The target was a rubrerythrin diiron-binding domain-containing protein from unclassified Anaerolineae.

Target sequence: MAFLEAADIVDLAMQLEKNGEAFYRAAAKKAASSEIQSLFEDLADQEVKHYAVFSKLREDTRHRVLMSNEEWDWYVGYLNATVDSALFKGPDKALAAAEQVADEKEAVRMAIGFEKETLLFFYDMRDMVPAPDRSFVDKVVAEEKSHIRRLAGFL

Starting minibinder sequence: DDEELERLRRAVKRTARRMTRIFREAERNGVDAEEELRRGFSTLLDLLARLFEEAQRSILRRVFGAR

Co-folded model of the target and the binder:
């Protein structure tokens, strides 16, 4: 059945980039270290550029993806693993109850988590867009990998 | 907050299960369910965007809520 529309997938990618920009700008305003502030502002600026890349891709005509029941079952399995990850289950209730001090390094660790989940989504999206458009997605993927390396440098 | 994250996670899983049932029944019965599955998929992607946003907000509140 062909019920997946590439336009809907690109719309999600644009929403993820917008949310990422907002996250990094808010984190930058509250970071104590000027070095971490500058990192977060630069990453926010890159999310804006990625939004523009996907916005241009969104101008493309409708393309539908054929999907078998087997392919759908695979995707659902992946989706369940994603939403069951610690990032989305509220893993820090116990840490909050123990009065664990949250700091800038925790924000950096969580940012890496969001980048990883976003990167996996973009790998899936790459297969769902027409072949001529995949180079745009590959460029964003390479930049998201660079984000992870830069963030890890502060741990 | 954790309650909203749990609600969104459950909604994602529920929507995916419903779509799986629709897809399997349509294939088994030889009927066209593309419009219903398309609406379900649009809902699923919206829920994922909300889940990411809520998780990001939760971390910001936790890390920086007192500043």
């Amino acid at each position: 059945m062909a019920f997946l529309e590439a336009a809907d997938i690109v719309d999600l990618a644009m929403q993820l980039e917008k949310n990422g920009e907002a996250f990094y700008r808010a984190a930058a305003k509250k970071a104590a270290s000027s070095e971490i502030q500058s990192l977060f502002e630069d990453l926010a600026d890159q999310e804006v550029k990625h939004y523009a890349v996907f916005s241009k891709l969104r101008e493309d005509t409708r393309h539908r993806v054929l999907m078998s029941n087997e392919e759908w079952d695979w995707y659902v399995g992946y989706l369940n693993a994603t939403v069951d990850s610690a990032l989305f289950k509220g893993p820090d209730k116990a840490l909050a109850a123990a009065e664990q001090v949250a700091d800038e390094k925790e924000a950096v660790r969580m940012a890496i988590g969001f980048e990883k989940e976003t990167l996996l989504f973009f790998y899936d999206m790459r297969d769902m867009v027409p072949a001529p458009d995949r180079s745009f997605v590959d460029k964003v993927v390479a930049e998201e990998k660079s984000h992870i390396r830069r963030l890890a440098g502060f741990l | 907050d954790d309650e909203e994250l749990e609600r969104l996670r459950r909604a994602v899983k529920r929507t995916a299960r419903r779509m799986t049932r629709i897809f399997r029944e349509a294939e088994r019965n030889g009927v066209d369910a593309e419009e219903e599955l398309r609406r379900g998929f649009s809902t699923l992607l919206d829920l994922l965007a909300r889940l990411f946003e809520e998780a990001q907000r939760s971390i910001l509140r936790r890390v920086f809520g007192a500043r």

All structures and outcomes here came from computed predictions of the interface, not from measurements.

## Step 1: Positions 34 and 55

With glutamate 34 to serine and alanine 55 to valine, the binder was expected to bind less tightly, so the starting design remained the running best. Ser34 touched target Phe3 but gave up glutamate's packing with target Met1 and Ala2 and its hydrogen bond to the Ala2 backbone. Val55 added target Leu87 to its partners Phe88 and Phe114. The lost bond may have outweighed the extra packing, but neither swap was tested alone.

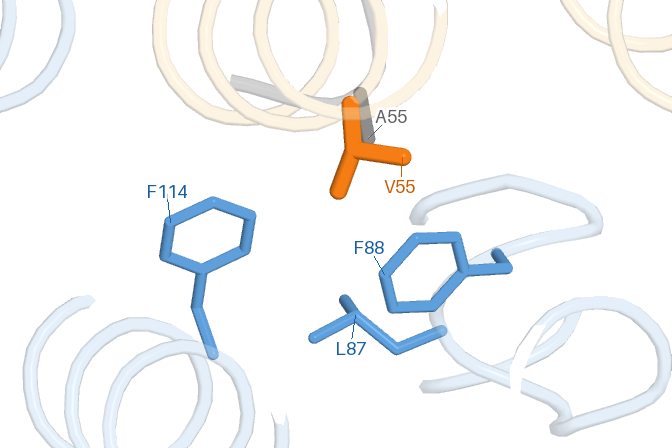
Alanine 55 to valine beside target Leu87, Phe88 and Phe114, with the old side chain gray, the new one orange and target residues blue. The close-ups each come from a single predicted structure, whose polar contacts are dashed; the text goes by what most predictions agree on, which may be fewer bonds.

## Step 2: Positions 9, 23, 37 and 59

The form carrying arginine 9 to aspartate, phenylalanine 23 to tryptophan, leucine 37 to phenylalanine and isoleucine 59 to methionine was predicted to perform far worse than the running best. No reliable complex emerged. Binder Arg9 had formed a salt bridge with target Asp84, which aspartate would tend to repel, while the larger rings might have crowded target Met1 and Phe3.

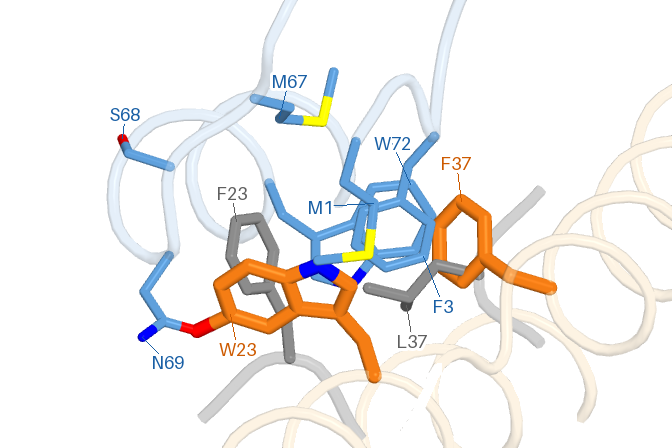
Phenylalanine 23 to tryptophan and leucine 37 to phenylalanine near target Met1, Phe3 and Trp72.

## Step 3: Positions 5 and 52

Relative to the running best, leucine 5 to phenylalanine with phenylalanine 52 to isoleucine seemed to strongly disfavor complex formation in the model. The binder could not be placed with confidence. Its Leu5 had only grazed the target, whereas Phe52 had rested against target Leu16, Phe88 and Glu117, making that lost ring the likelier cause.

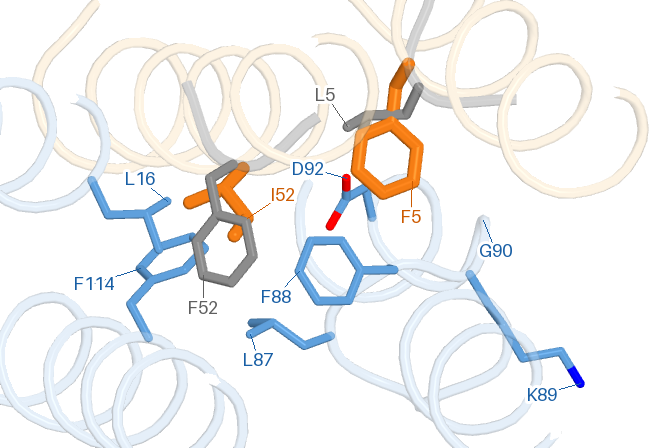
Phenylalanine 52 to isoleucine and leucine 5 to phenylalanine near target Leu16, Phe88 and Gly90.

## Step 4: Position 5

Calculations indicated that leucine 5 to serine disfavored complex formation. Leucine had brushed target Phe88 and Gly90, and the small, polar serine brushed only Phe88. The distant salt bridge from binder Arg62 to target Glu106 also vanished, but the local contacts explained little.

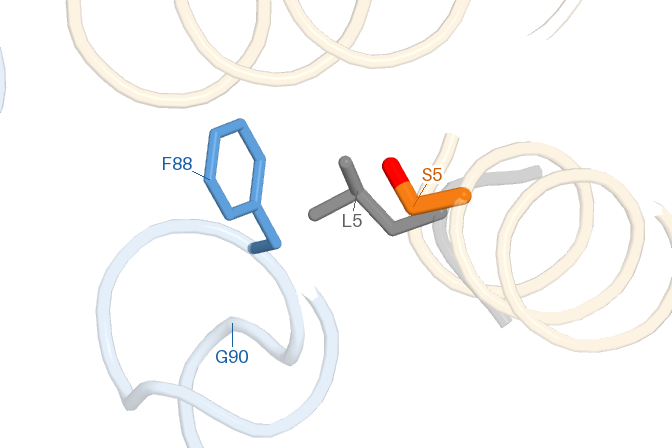
Leucine 5 to serine beside target Phe88 and Gly90.

## Step 5: Positions 9, 27, 41 and 56

In this binder, arginine 9 to tyrosine, glutamate 27 to leucine, phenylalanine 41 to threonine and glutamine 56 to phenylalanine sharply reduced predicted binding. No dependable pose remained. The swaps removed Arg9's charge beside target Asp84, Glu27's hydrogen bond to target Asn69, and Phe41's ring among target Phe3, Leu4, Ile9 and Trp72. Any of these losses, or the bulk added at 56, could have mattered.

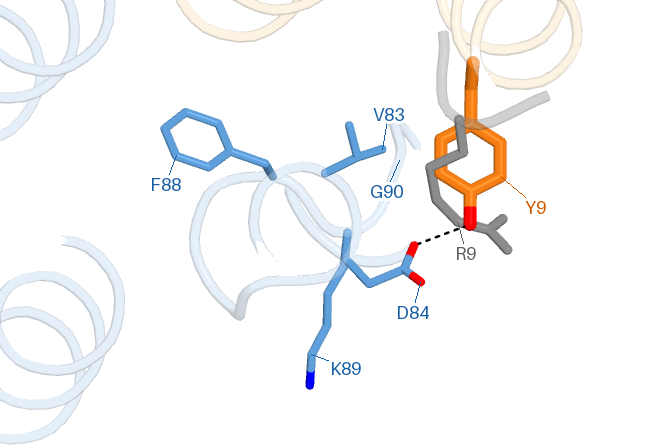
Arginine 9 to tyrosine near target Val83, Asp84, Phe88 and Lys89.

## Step 6: Position 59

With isoleucine 59 to leucine, the binder was expected to bind less tightly. Leucine kept target Met110 and Phe114 and also reached target Phe23, yet packing was lost elsewhere, including binder Val63 against target Ala102. Moving the side chain's branch away from the backbone may have altered how the helix sat.

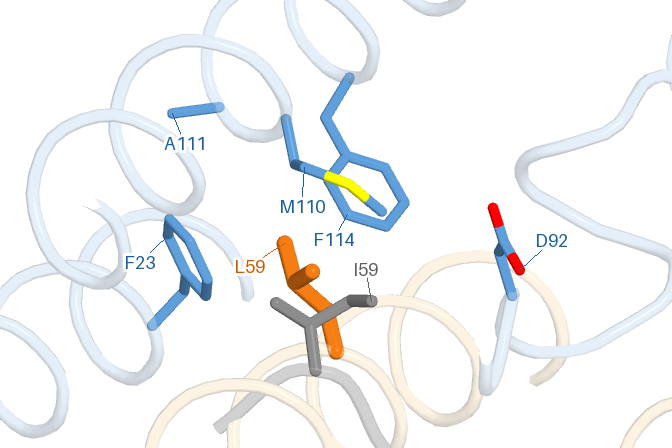
Isoleucine 59 to leucine among target Phe23, Met110 and Phe114.

## Step 7: Position 19

The methionine 19 to isoleucine form was predicted to perform worse than the running best. From the first helix, the flexible methionine had spanned target Phe3 and Trp72. Isoleucine met only Trp72, suggesting that its shorter reach was a handicap here.

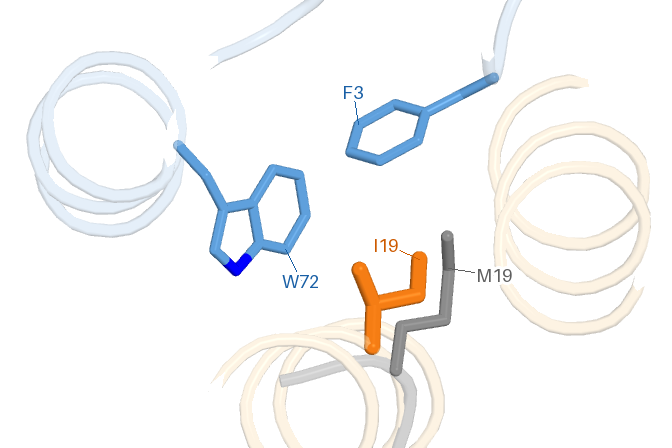
Methionine 19 to isoleucine beside target Phe3 and Trp72.

## Step 8: Positions 24 and 64

Relative to the running best, arginine 24 to methionine with phenylalanine 64 to histidine appeared to greatly disfavor the modelled complex. Its geometry became uncertain. Methionine could not replace Arg24's salt bridge to target Asp73, and histidine offered a more polar ring where Phe64 had met target Ala27, Lys30 and Ala107. The two effects could not be separated.

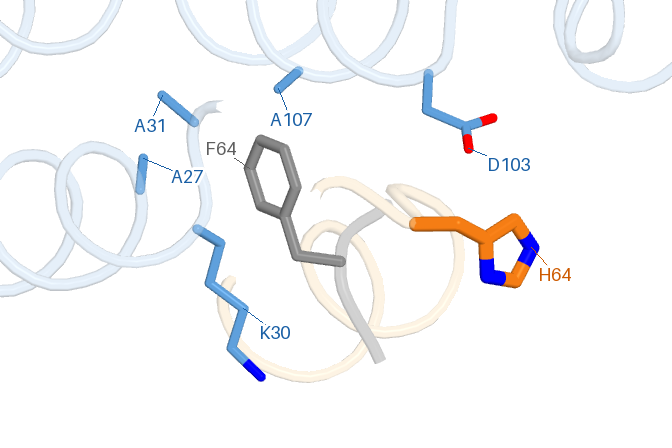
Phenylalanine 64 to histidine near target Ala27, Lys30 and Ala107.

## Step 9: Positions 33, 34, 51 and 62

Calculations indicated that alanine 33 to proline, glutamate 34 to serine, leucine 51 to methionine and arginine 62 to alanine disfavored complex formation. Pro33 stayed peripheral in the loop, Ser34 hydrogen-bonded to the backbone of target Phe3, and Met51 retained target Val83 and Phe88. Ala62 forfeited the salt bridge to target Glu106, a plausible but unproven cause.

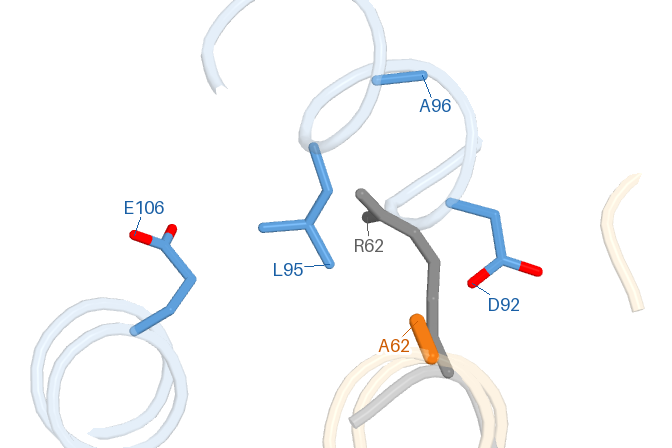
Arginine 62 to alanine near target Asp92, Leu95 and Glu106.

## Step 10: Positions 23, 31, 52 and 67

In this binder, phenylalanine 23 to methionine, valine 31 to isoleucine, phenylalanine 52 to threonine and arginine 67 to glutamine greatly reduced computed binding. No trustworthy arrangement was found. Binder Val31 and Arg67 had hardly met the target, so suspicion fell on the lost rings, especially Phe52, also replaced in step 3.

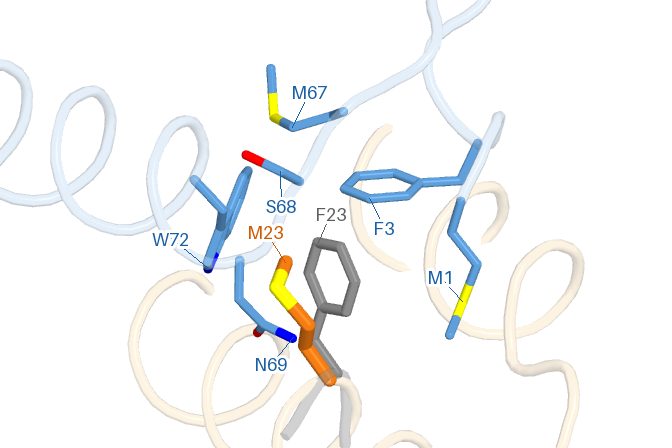
Phenylalanine 23 to methionine, laid onto the earlier design's pose, near target Met1, Phe3, Asn69 and Trp72.

## Step 11: Position 59

With isoleucine 59 to methionine, weaker binding was expected. The unbranched side chain still met target Met110 and Phe114, but distant contacts shifted, with binder Phe23 losing target Phe3 and Ser68. As with leucine, the loss of branching near the backbone may have mattered.

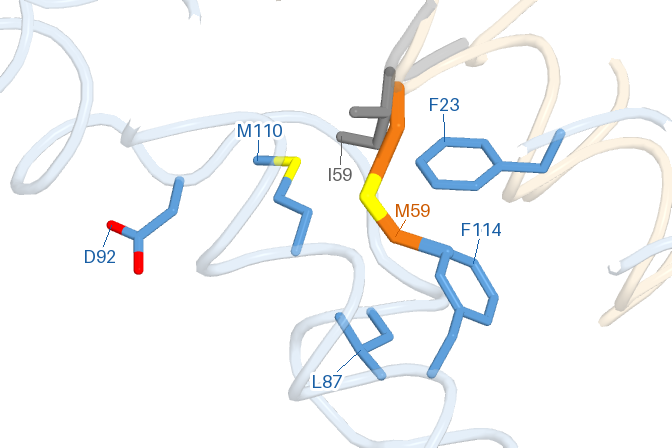
Isoleucine 59 to methionine among target Phe23, Met110 and Phe114.

## Step 12: Position 64

The phenylalanine 64 to alanine form performed worse than the running best in the predictions. At the end of the second helix, alanine kept target Lys30 but lost Ala27 and Ala107. A methyl group was probably too small to cover this patch.

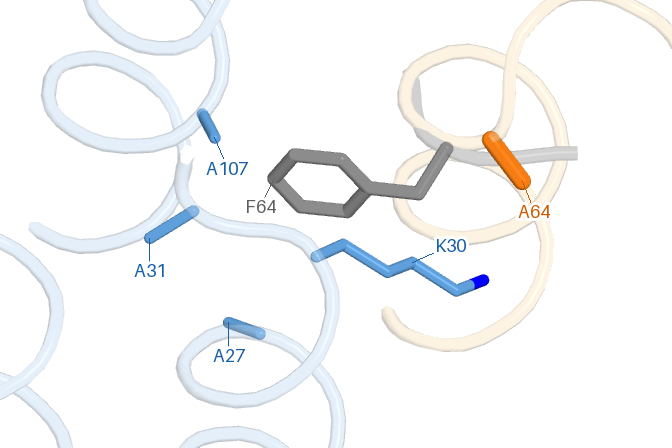
Phenylalanine 64 to alanine near target Ala27, Lys30 and Ala107.

## Step 13: Position 64

Phenylalanine 64 to tyrosine seemed to favor complex formation in the model, and this design became the running best. The ring stayed against target Ala27 and Lys30 and exchanged Ala107 for Glu104, to which it hydrogen-bonded. Tyrosine probably suited the site because it preserved the packing surface that alanine lacked while offering a hydroxyl to the glutamate.

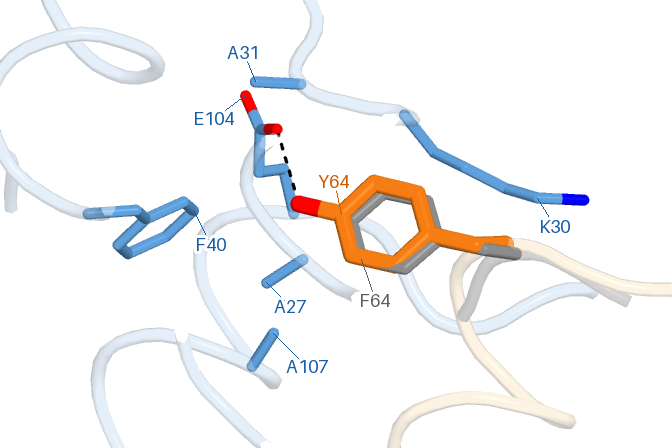
Phenylalanine 64 to tyrosine near target Ala27, Lys30 and Glu104.

## Step 14: Position 60

Calculations indicated that leucine 60 to alanine, made in the Tyr64 design, strongly disfavored complex formation. The binder no longer had a well-defined placement. Leu60 had lain against target Phe23 and Ala27, and so large an effect from trimming it suggested a hydrophobic anchor.

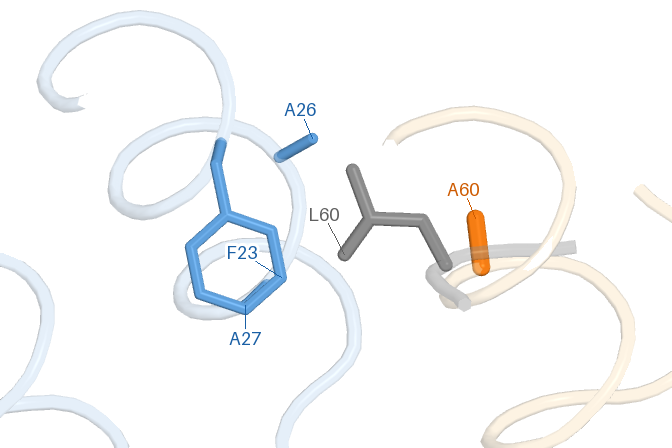
Leucine 60 to alanine beside target Phe23, Ala26 and Ala27.

## Step 15: Positions 19, 23, 45 and 59

In the Tyr64 binder, methionine 19 to isoleucine, phenylalanine 23 to methionine, leucine 45 to phenylalanine and isoleucine 59 to valine boosted predicted binding, and all four were carried forward. Ile19 again met only target Trp72. Met23 kept target Met1, Asn69 and Trp72 and gained Ala2, but released Phe3, Met67 and Ser68. Phe45 laid a broader surface against target Asp8, Ile9 and Leu12, while Val59, branched near the backbone like isoleucine, regained target Phe114, a contact lost in step 13.

No single swap could be credited. Ile19 had been unfavorable alone, so its companions either outweighed that cost or changed its setting.

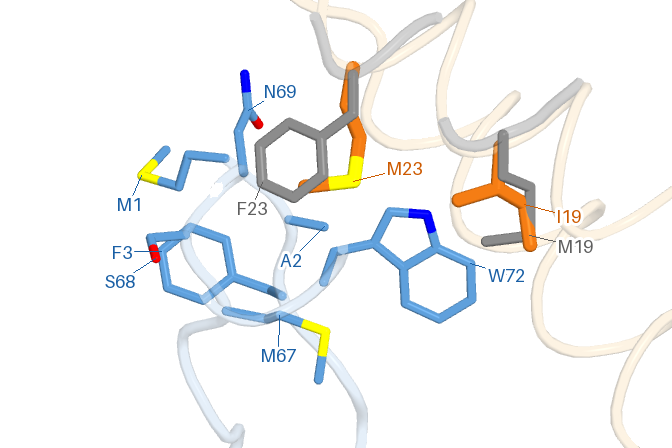
Phenylalanine 23 to methionine and methionine 19 to isoleucine near target Met1, Ala2, Asn69 and Trp72.

## Step 16: Positions 42 and 66

With serine 42 to arginine and alanine 66 to isoleucine, the binder was expected to bind more tightly than the running best, and both swaps were kept. Neither small residue had made a lasting target contact. Arg42 now formed a salt bridge with target Asp8, and Ile66, in the binder's tail, leaned on target Ala26 and Lys30. Either extension of the interface could have supplied the gain.

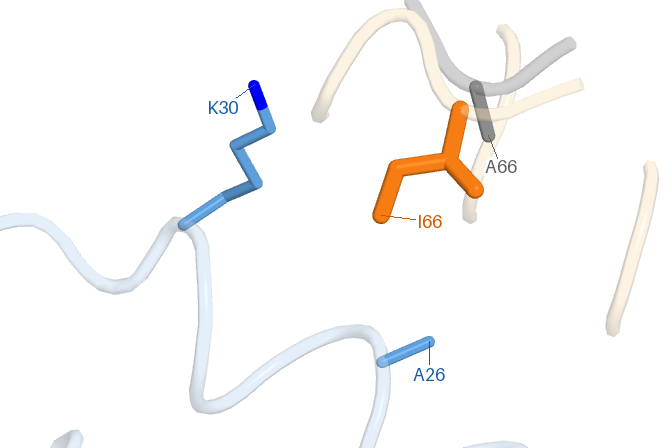
Alanine 66 to isoleucine beside target Ala26 and Lys30.

## What the predictions favored

The overall best combined the swaps from steps 13, 15 and 16 and was predicted to bind far better than the start.

Final sequence: DDEELERLRRAVKRTARRITRIMREAERNGVDAEEELRRGFRTLFDLLARLFEEAQRSVLRRVYGIR

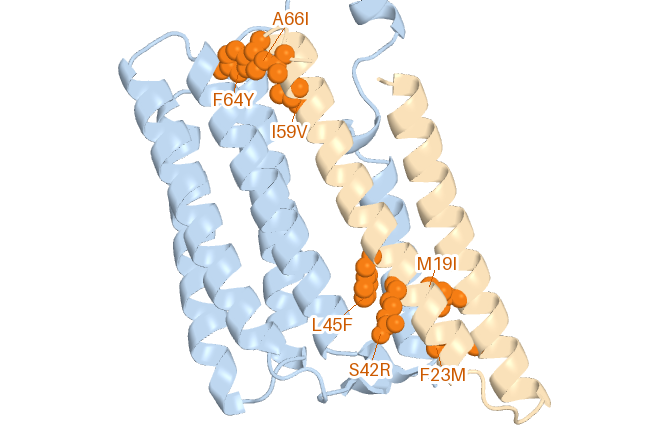
The whole final complex, with the target pale blue, the binder pale orange and side chains that differ from the start as orange spheres.

The predictions favored a hydrophobic face along the binder's second helix, including Phe41, Phe45, Phe52 and Leu60. Single swaps gave the clearest support to leucine at 60 and to a hydrogen-bonding tyrosine ring at 64. Position 59 appeared to prefer isoleucine or valine, and nonpolar residues at 19 and 23 covered target Trp72.

Around that face, the favored design paired positive side chains with target acids: Arg9 and Lys13 with Asp84, Arg24 with Asp73, Arg42 with Asp8, and Arg62 with Glu106.

The predictions argued against alanine at binder position 60 or 64, leucine or methionine at 59, serine at 5, and isoleucine at 19 on its own. Less certainly, because those swaps came in groups, they discouraged removing the rings at 41 and 52 or the arginines at 9, 24 and 62.